Side-chain swaps in a minibinder against chorismate mutase

The target is chorismate mutase from the Terrabacteria group: MVRAVRGATTVANNNADEILSETQRLLCEMAQRNELKEDDIISIIFTLTKDLDAVFPAIAARNIGWTSTALMCMNEIDVPGSLEKCIRIMMHVNTDKDKKDIKHVYLNGAKVLRPDLT

The starting minibinder is: GFIDFEAMSTESLRRAVRAAFKYLAERGQLGPANARMYGNPDKMSLDELERAGRVFDQFARNRGDKELAAFFEEAQ

Predicted complex (target, then binder):
Amino acid sequence: MVRAVRGATTVANNNADEILSETQRLLCEMAQRNELKEDDIISIIFTLTKDLDAVFPAIAARNIGWTSTALMCMNEIDVPGSLEKCIRIMMHVNTDKDKKDIKHVYLNGAKVLRPDLT
Amino acid sequence: GFIDFEAMSTESLRRAVRAAFKYLAERGQLGPANARMYGNPDKMSLDELERAGRVFDQFARNRGDKELAAFFEEAQ
Repeated sequence: MVRAVRGATTVANNNADEILSETQRLLCEMAQRNELKEDDIISIIFTLTKDLDAVFPAIAARNIGWTSTALMCMNEIDVPGSLEKCIRIMMHVNTDKDKKDIKHVYLNGAKVLRPDLT
Repeated sequence: GFIDFEAMSTESLRRAVRAAFKYLAERGQLGPANARMYGNPDKMSLDELERAGRVFDQFARNRGDKELAAFFEEAQ
């Protein structure tokens, strides 16, 4: 069965190592909380807000050993007043989990996007 | 099973990260970004150690590397 897993986080600076470190943490959290291995992952889409352009966040997936997964990086739409320095991830996965059992992950400043999650 | 990195003592996590880094380095399995970000466990904060631990544990899971995984399982 195909499910979507959403993640988001923020960084303080437009810095390549900071973006990669935080994206790697977010990917690991998304995978571990949903009990995913790379073979379960169909695709990963990354977006960066316009203030983050120092590195392709898809490199983070390779850095955690996901070398065969389809990856795409995109710009996030530029809505005035929206959360800055934000990294968002959409994963499509094969899983037996029901939609309600999927654990979406919001870290750092991105917790404001889902304040109802703990 | 999952590793509860937040339940580990800072020094247990530091020892596990140090061992995992050395293990990967000796086998040529570190990319340049991971080597740069996680190569000095003795100077890393708890937050940095948790980040490194999650990455190295994910490596172990993806590759079925039980020796690498054991550094974290034995430390908790």

Every structure here, like every change in binding, comes from prediction rather than measurement.

Is Y38R expected to compromise binding relative to the starting design, our running best for now?

Prediction: Yes, it compromises it severely. Y38, on the binder's second helix, hydrogen-bonds to target Q24. Arginine can donate hydrogen bonds too, but it replaces a rigid, neutral ring with a flexible, charged chain, and the variant cannot be placed on the target with confidence. The site probably depends on the shape of tyrosine as well as its hydroxyl.

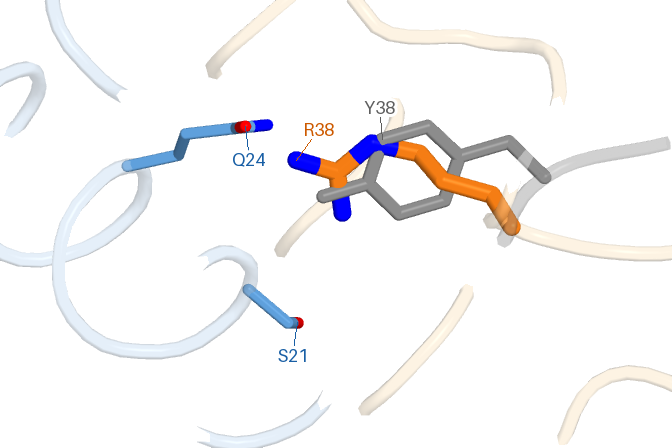
Y38R laid onto the earlier design's pose near target S21 and Q24, with the old side chain gray, the new one orange and target residues blue. Dashes in these pictures mark polar contacts in a single prediction; some don't hold up in repeat predictions, and the text doesn't count them.

In which direction does R51M shift predicted affinity for the target?

Prediction: Downward; affinity likely drops. R51, on the binder's third helix, forms a salt bridge with target E22 and lies against target R25 despite their like charges. Methionine removes that repulsion but cannot make the salt bridge. The variant has no reliable pose, so we can only infer that the attraction is worth more than the repulsion costs.

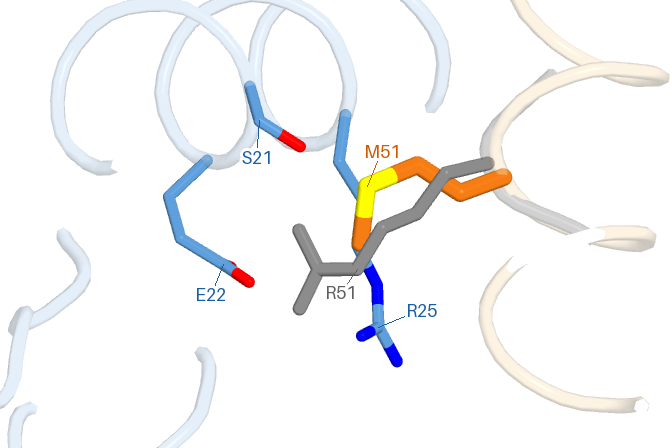
R51M with target S21, E22 and R25.

Relative to the running best, is the N34S variant modelled as a tighter or a looser binder?

Prediction: Looser. From the binder's second helix, N34 hydrogen-bonds to target Q24 and to the backbone of target N63. An amide suits this bridging job because it can donate and accept through separate atoms. Where the variant sits is uncertain, but serine is plausibly too short to span the gap.

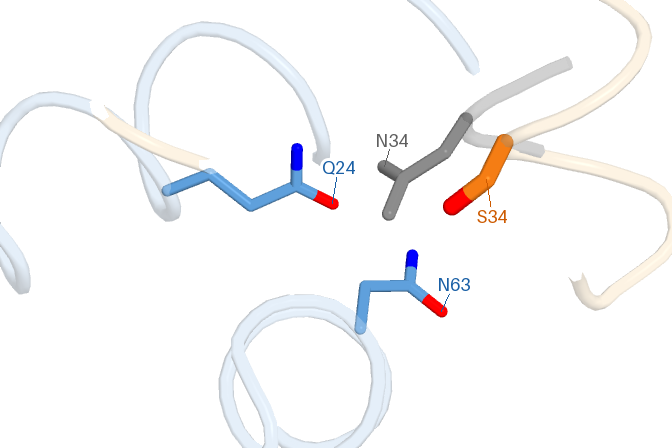
N34S with target Q24 and N63.

Is the F59R variant predicted to be the better binder here?

Prediction: No, predicted worse. F59, on the binder's third helix, rests on target I64 and G65, where a helix gives way to a loop. No dependable pose emerges with arginine. A likely reason is that its charge is costly to bury against residues that offer no opposite charge in return.

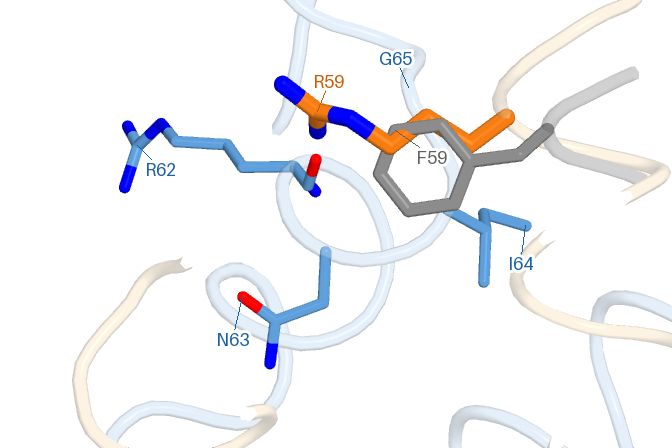
F59R with target R62, N63, I64 and G65.

What is your best estimate: does R54E strengthen, weaken or preserve binding?

Prediction: It weakens it, by this estimate. R54, on the binder's third helix, lies against target C28 and E29, forms a salt bridge with that glutamate and hydrogen-bonds to target Q32. Reversing the charge would put acid beside acid. Repulsion is the natural reading, though the variant's placement is too uncertain to show it.

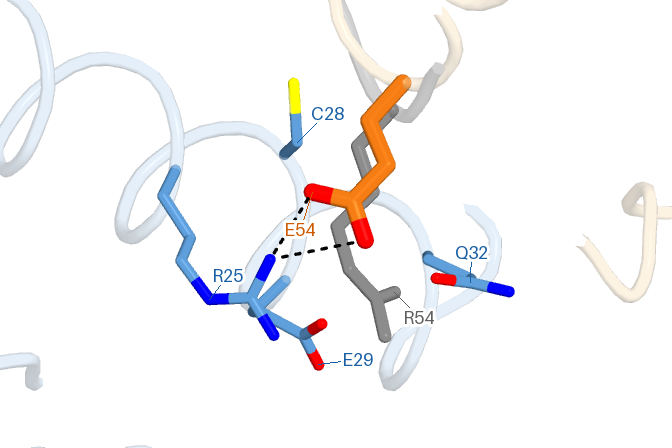
R54E with target R25, C28, E29 and Q32.

Is R51W predicted to be deleterious to binding?

Prediction: Yes, strongly deleterious. Tryptophan cannot replace the salt bridge between binder R51 and target E22, and no convincing complex appears. Its broad, rigid ring may also fit poorly beside target R25, where a slender chain can bend into place. That would explain why it fares worse than methionine.

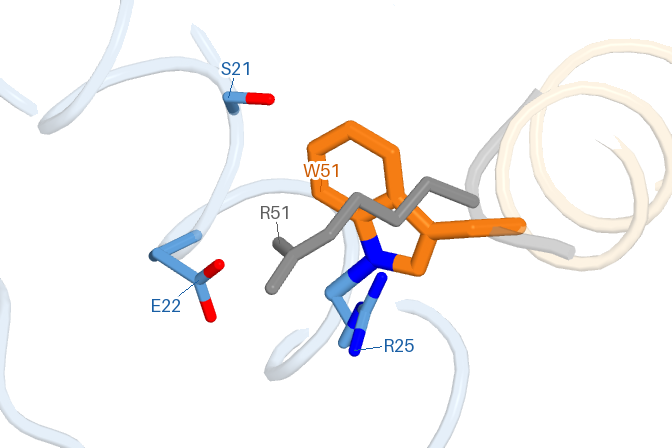
R51W with target S21, E22 and R25.

Should we expect M37N to compromise binding relative to the running best?

Prediction: Yes, and by a wide margin. M37, on the binder's second helix, sits against target D17 and S21. Those polar partners might seem to invite asparagine, but the contact is a matter of packing, and polar residues have carbon surfaces too. The variant settles into no clear pose; presumably the short amide covers less surface and is harder to strip of water.

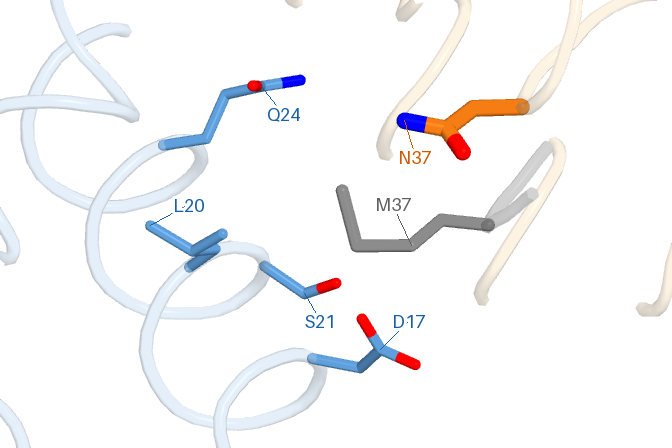
M37N with target D17, L20, S21 and Q24.

Which way does R54N move the computed affinity?

Prediction: Neither way; affinity is likely about unchanged. Binder N54 still touches target C28, but gives up the salt bridge to target E29 and the hydrogen bond to target Q32. These bonds apparently add little on balance, as is common where water competes for them. The harm from R54E therefore probably comes from adding a negative charge more than from losing a positive one. The running best keeps R54.

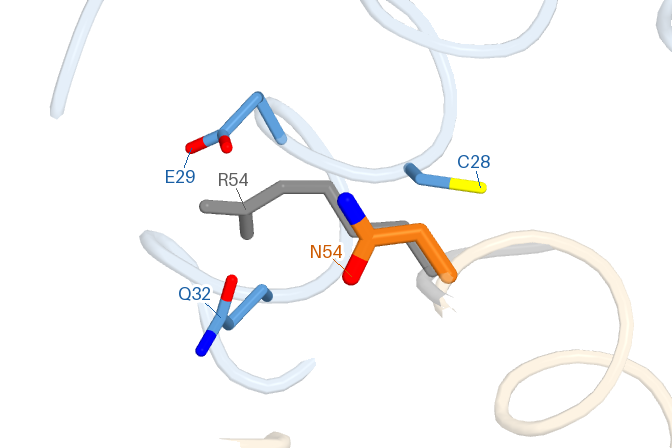
R54N with target C28, E29 and Q32.

Is the N34Y variant expected to bind more tightly or more loosely than the running best?

Prediction: Far more loosely. Binder N34 fits between target Q24 and the backbone of target N63, and tyrosine is probably much too large for that space. There is no trustworthy pose for the variant, so the crowding remains an inference.

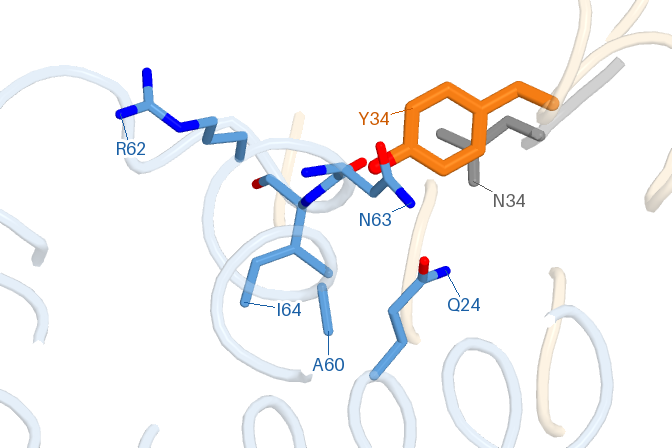
N34Y laid onto the earlier design's pose, with target Q24, A60, R62, N63 and I64.

Is the N34T design predicted to be the better binder?

Prediction: No, predicted worse. Threonine is polar and close to asparagine in size, but it branches near the backbone and its hydroxyl reaches no farther than serine's. This variant also lacks a clear placement. Taken together, the swaps at binder position 34 suggest that linking target Q24 and N63 takes the particular reach and geometry of asparagine.

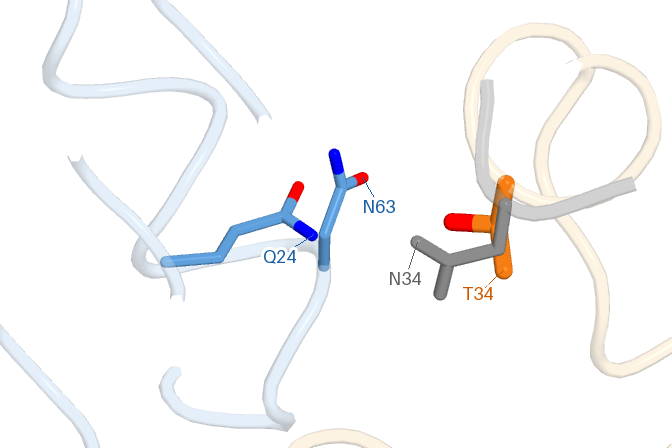
N34T with target Q24 and N63.

By your estimate, does D57E strengthen, weaken or preserve binding?

Prediction: It preserves it, by this estimate. D57, on the binder's third helix, only grazes target Q32, while the longer glutamate reaches it with a hydrogen bond. Meanwhile, binder R54 loses its own hydrogen bond to that glutamine. The design seems merely to trade partners, and the swap is not carried forward.

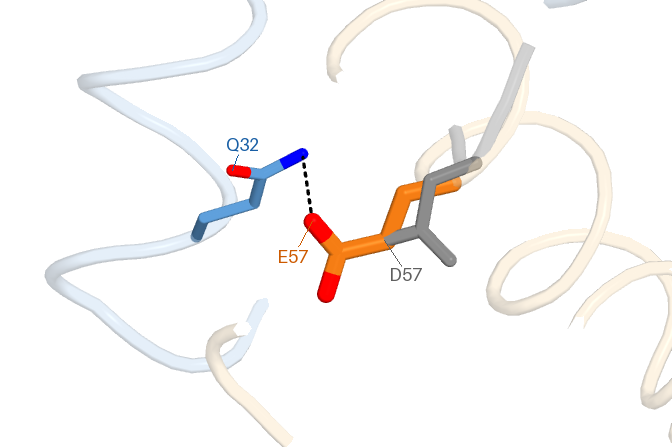
D57E with target Q32.

Is V55N deleterious to modelled binding?

Prediction: Yes, deleterious. V55, on the binder's third helix, makes a nonpolar contact with target I64. Asparagine is of similar size, but an isoleucine side chain offers its amide nothing to bond with. The variant's position is unresolved, and lost hydrophobic packing is the likely cause of the decline.

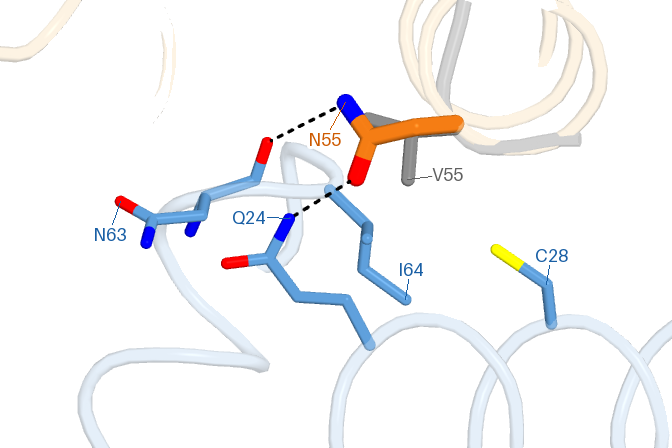
V55N with target Q24, C28, N63 and I64.

Does M37L compromise predicted binding relative to the running best?

Prediction: No, it is an improvement. Binder L37 lies against target D17 and S21 just as methionine does, so the contacts alone do not explain the gain. Leucine keeps the nonpolar bulk that asparagine lacks and, being less flexible than methionine, may lose less freedom on binding. The M37L design becomes the running best.

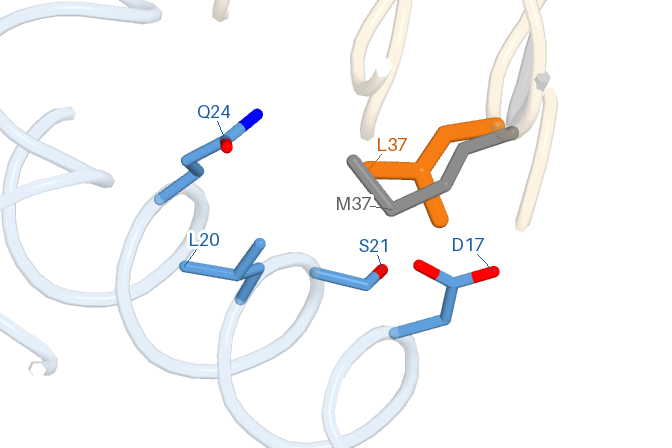
M37L with target D17, L20, S21 and Q24.

In which direction would you predict F59L to shift affinity?

Prediction: Upward; affinity likely rises. Binder L59 keeps the contact with target I64 and lets go of target G65. Nearby, binder N62 regains a hydrogen bond to the backbone of target I64, also seen in the starting design, while binder Q58 and N62 stop packing against target W66. These mixed changes give no clear explanation, though a smaller nonpolar side chain may let the helix seat more comfortably. The running best is now M37L/F59L.

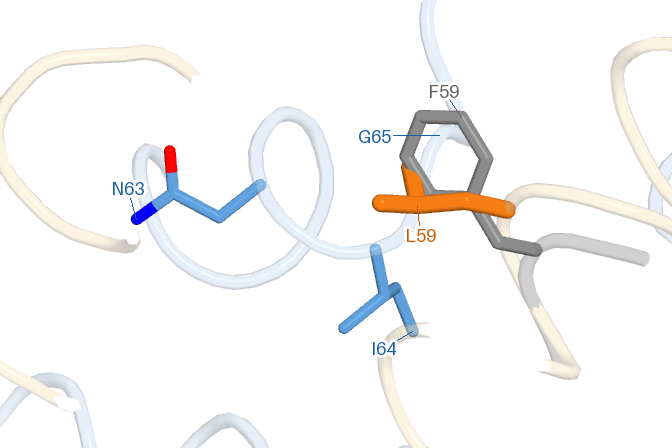
F59L with target N63, I64 and G65.

Relative to the running best, is the R51H variant computed to be a tighter or a looser binder?

Prediction: Much looser. Binder H51 hydrogen-bonds to the side chain of target S21 and to the backbone of target S21 and R25, and nestles against those residues. Binder D47 even gains a salt bridge with target R25. Yet the salt bridge to target E22 is gone. Methionine, tryptophan and a mostly neutral histidine all lack arginine's long, positively charged reach, which suggests that this pairing matters more than the new contacts. R51 stays.

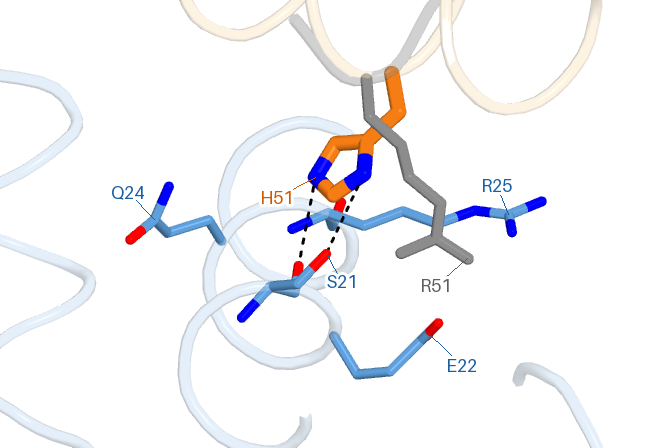
R51H with target S21, E22, Q24 and R25.

Is the Q58M variant predicted to be the better binder here?

Prediction: Yes, predicted better. In the running best, Q58 on the binder's third helix leans on target I64. Methionine keeps that contact and also reaches target C28 and W66. A flexible, nonpolar chain seems to suit this hydrophobic patch better than an amide, enough to outweigh the loss of the hydrogen bond from binder N62 to the backbone of target I64. The running best becomes M37L/Q58M/F59L.

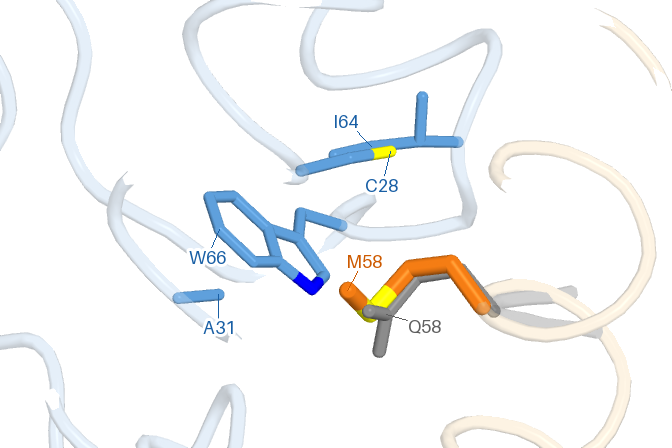
Q58M with target C28, A31, I64 and W66.

Would you estimate that K22D strengthens, weakens or preserves binding?

Prediction: It preserves it, by this estimate. Position 22 is on the binder's first helix, where neither lysine nor aspartate makes lasting contact with the target. Binder R51 loses a hydrogen bond to the backbone of target S21, with no evident cost. The charge reversal is probably too far from the interface to matter, and the running best keeps K22.

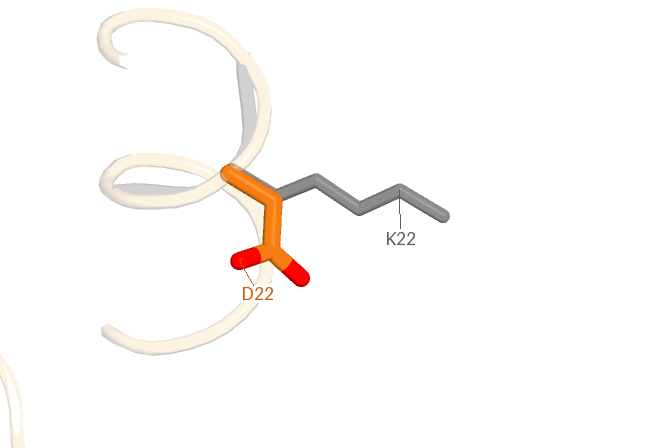
K22D, with no target residue close enough to be drawn.

Is A33D expected to be deleterious to binding?

Prediction: No; it is advantageous. A33, on the binder's second helix, only brushes target L20 and N63. Aspartate packs against them and hydrogen-bonds to that asparagine. Elsewhere, binder N62 exchanges a backbone hydrogen bond at target G65 for a similar bond at target I64. The gain plausibly comes from turning a marginal contact into a close one with a polar partner, and the swap is kept.

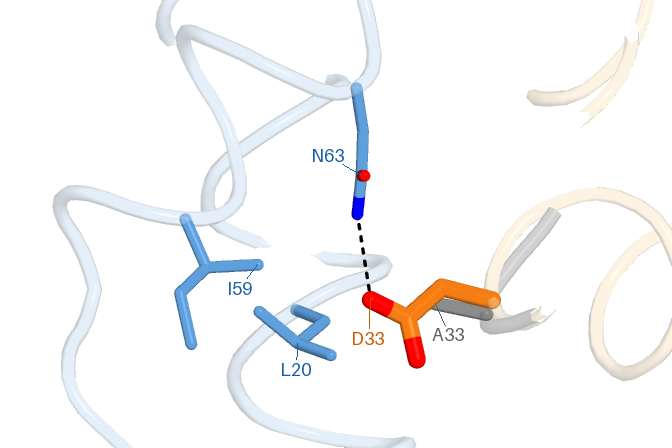
A33D with target L20, I59 and N63.

The best design overall is A33D/M37L/Q58M/F59L. It is predicted to bind far better than the starting design, and its interface is modelled with confidence.

Its sequence is: GFIDFEAMSTESLRRAVRAAFKYLAERGQLGPDNARLYGNPDKMSLDELERAGRVFDMLARNRGDKELAAFFEEAQ

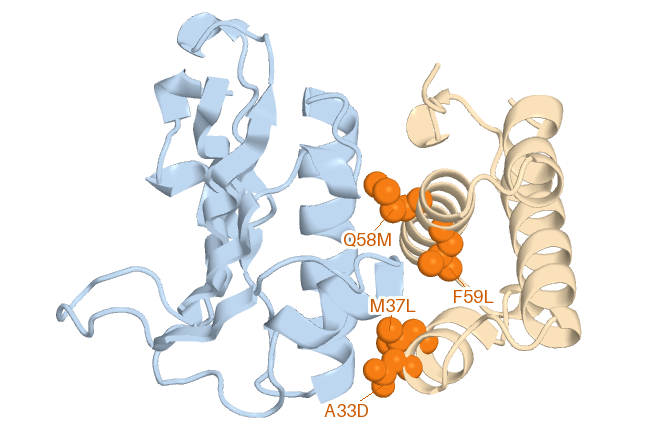
The whole final complex, with the target pale blue, the binder pale orange and the side chains that differ from the start as orange spheres.

What, then, does this target want from a binder? The predictions favor an interface carried by the binder's second and third helices. On the second, they favor well-fitted hydrogen-bonding groups: aspartate at 33 for target N63, asparagine at 34 to link target Q24 with the N63 backbone, and tyrosine at 38 for target Q24. Binder position 37 does best with nonpolar leucine against target D17 and S21. Binder R36 also forms a salt bridge with target D17, though no swap tests its worth.

On the third helix, the predictions favor arginine at 51, facing target E22, and then a nonpolar group of valine at 55, methionine at 58 and leucine at 59 around target I64, with the methionine extending to target C28 and W66. Binder N62, also untested, borders that patch with hydrogen bonds. Binder position 54 accepts arginine or asparagine, and position 57 accepts either acid.

The predicted liabilities in the binder are shortening or greatly enlarging N34, replacing Y38 with arginine, giving up the charge at 51, placing an acid at 54 beside target E29, and putting polar or charged side chains at the packing positions 37, 55 and 59. Added hydrogen bonds do not by themselves improve predicted binding, so weigh what each swap gains against what it displaces.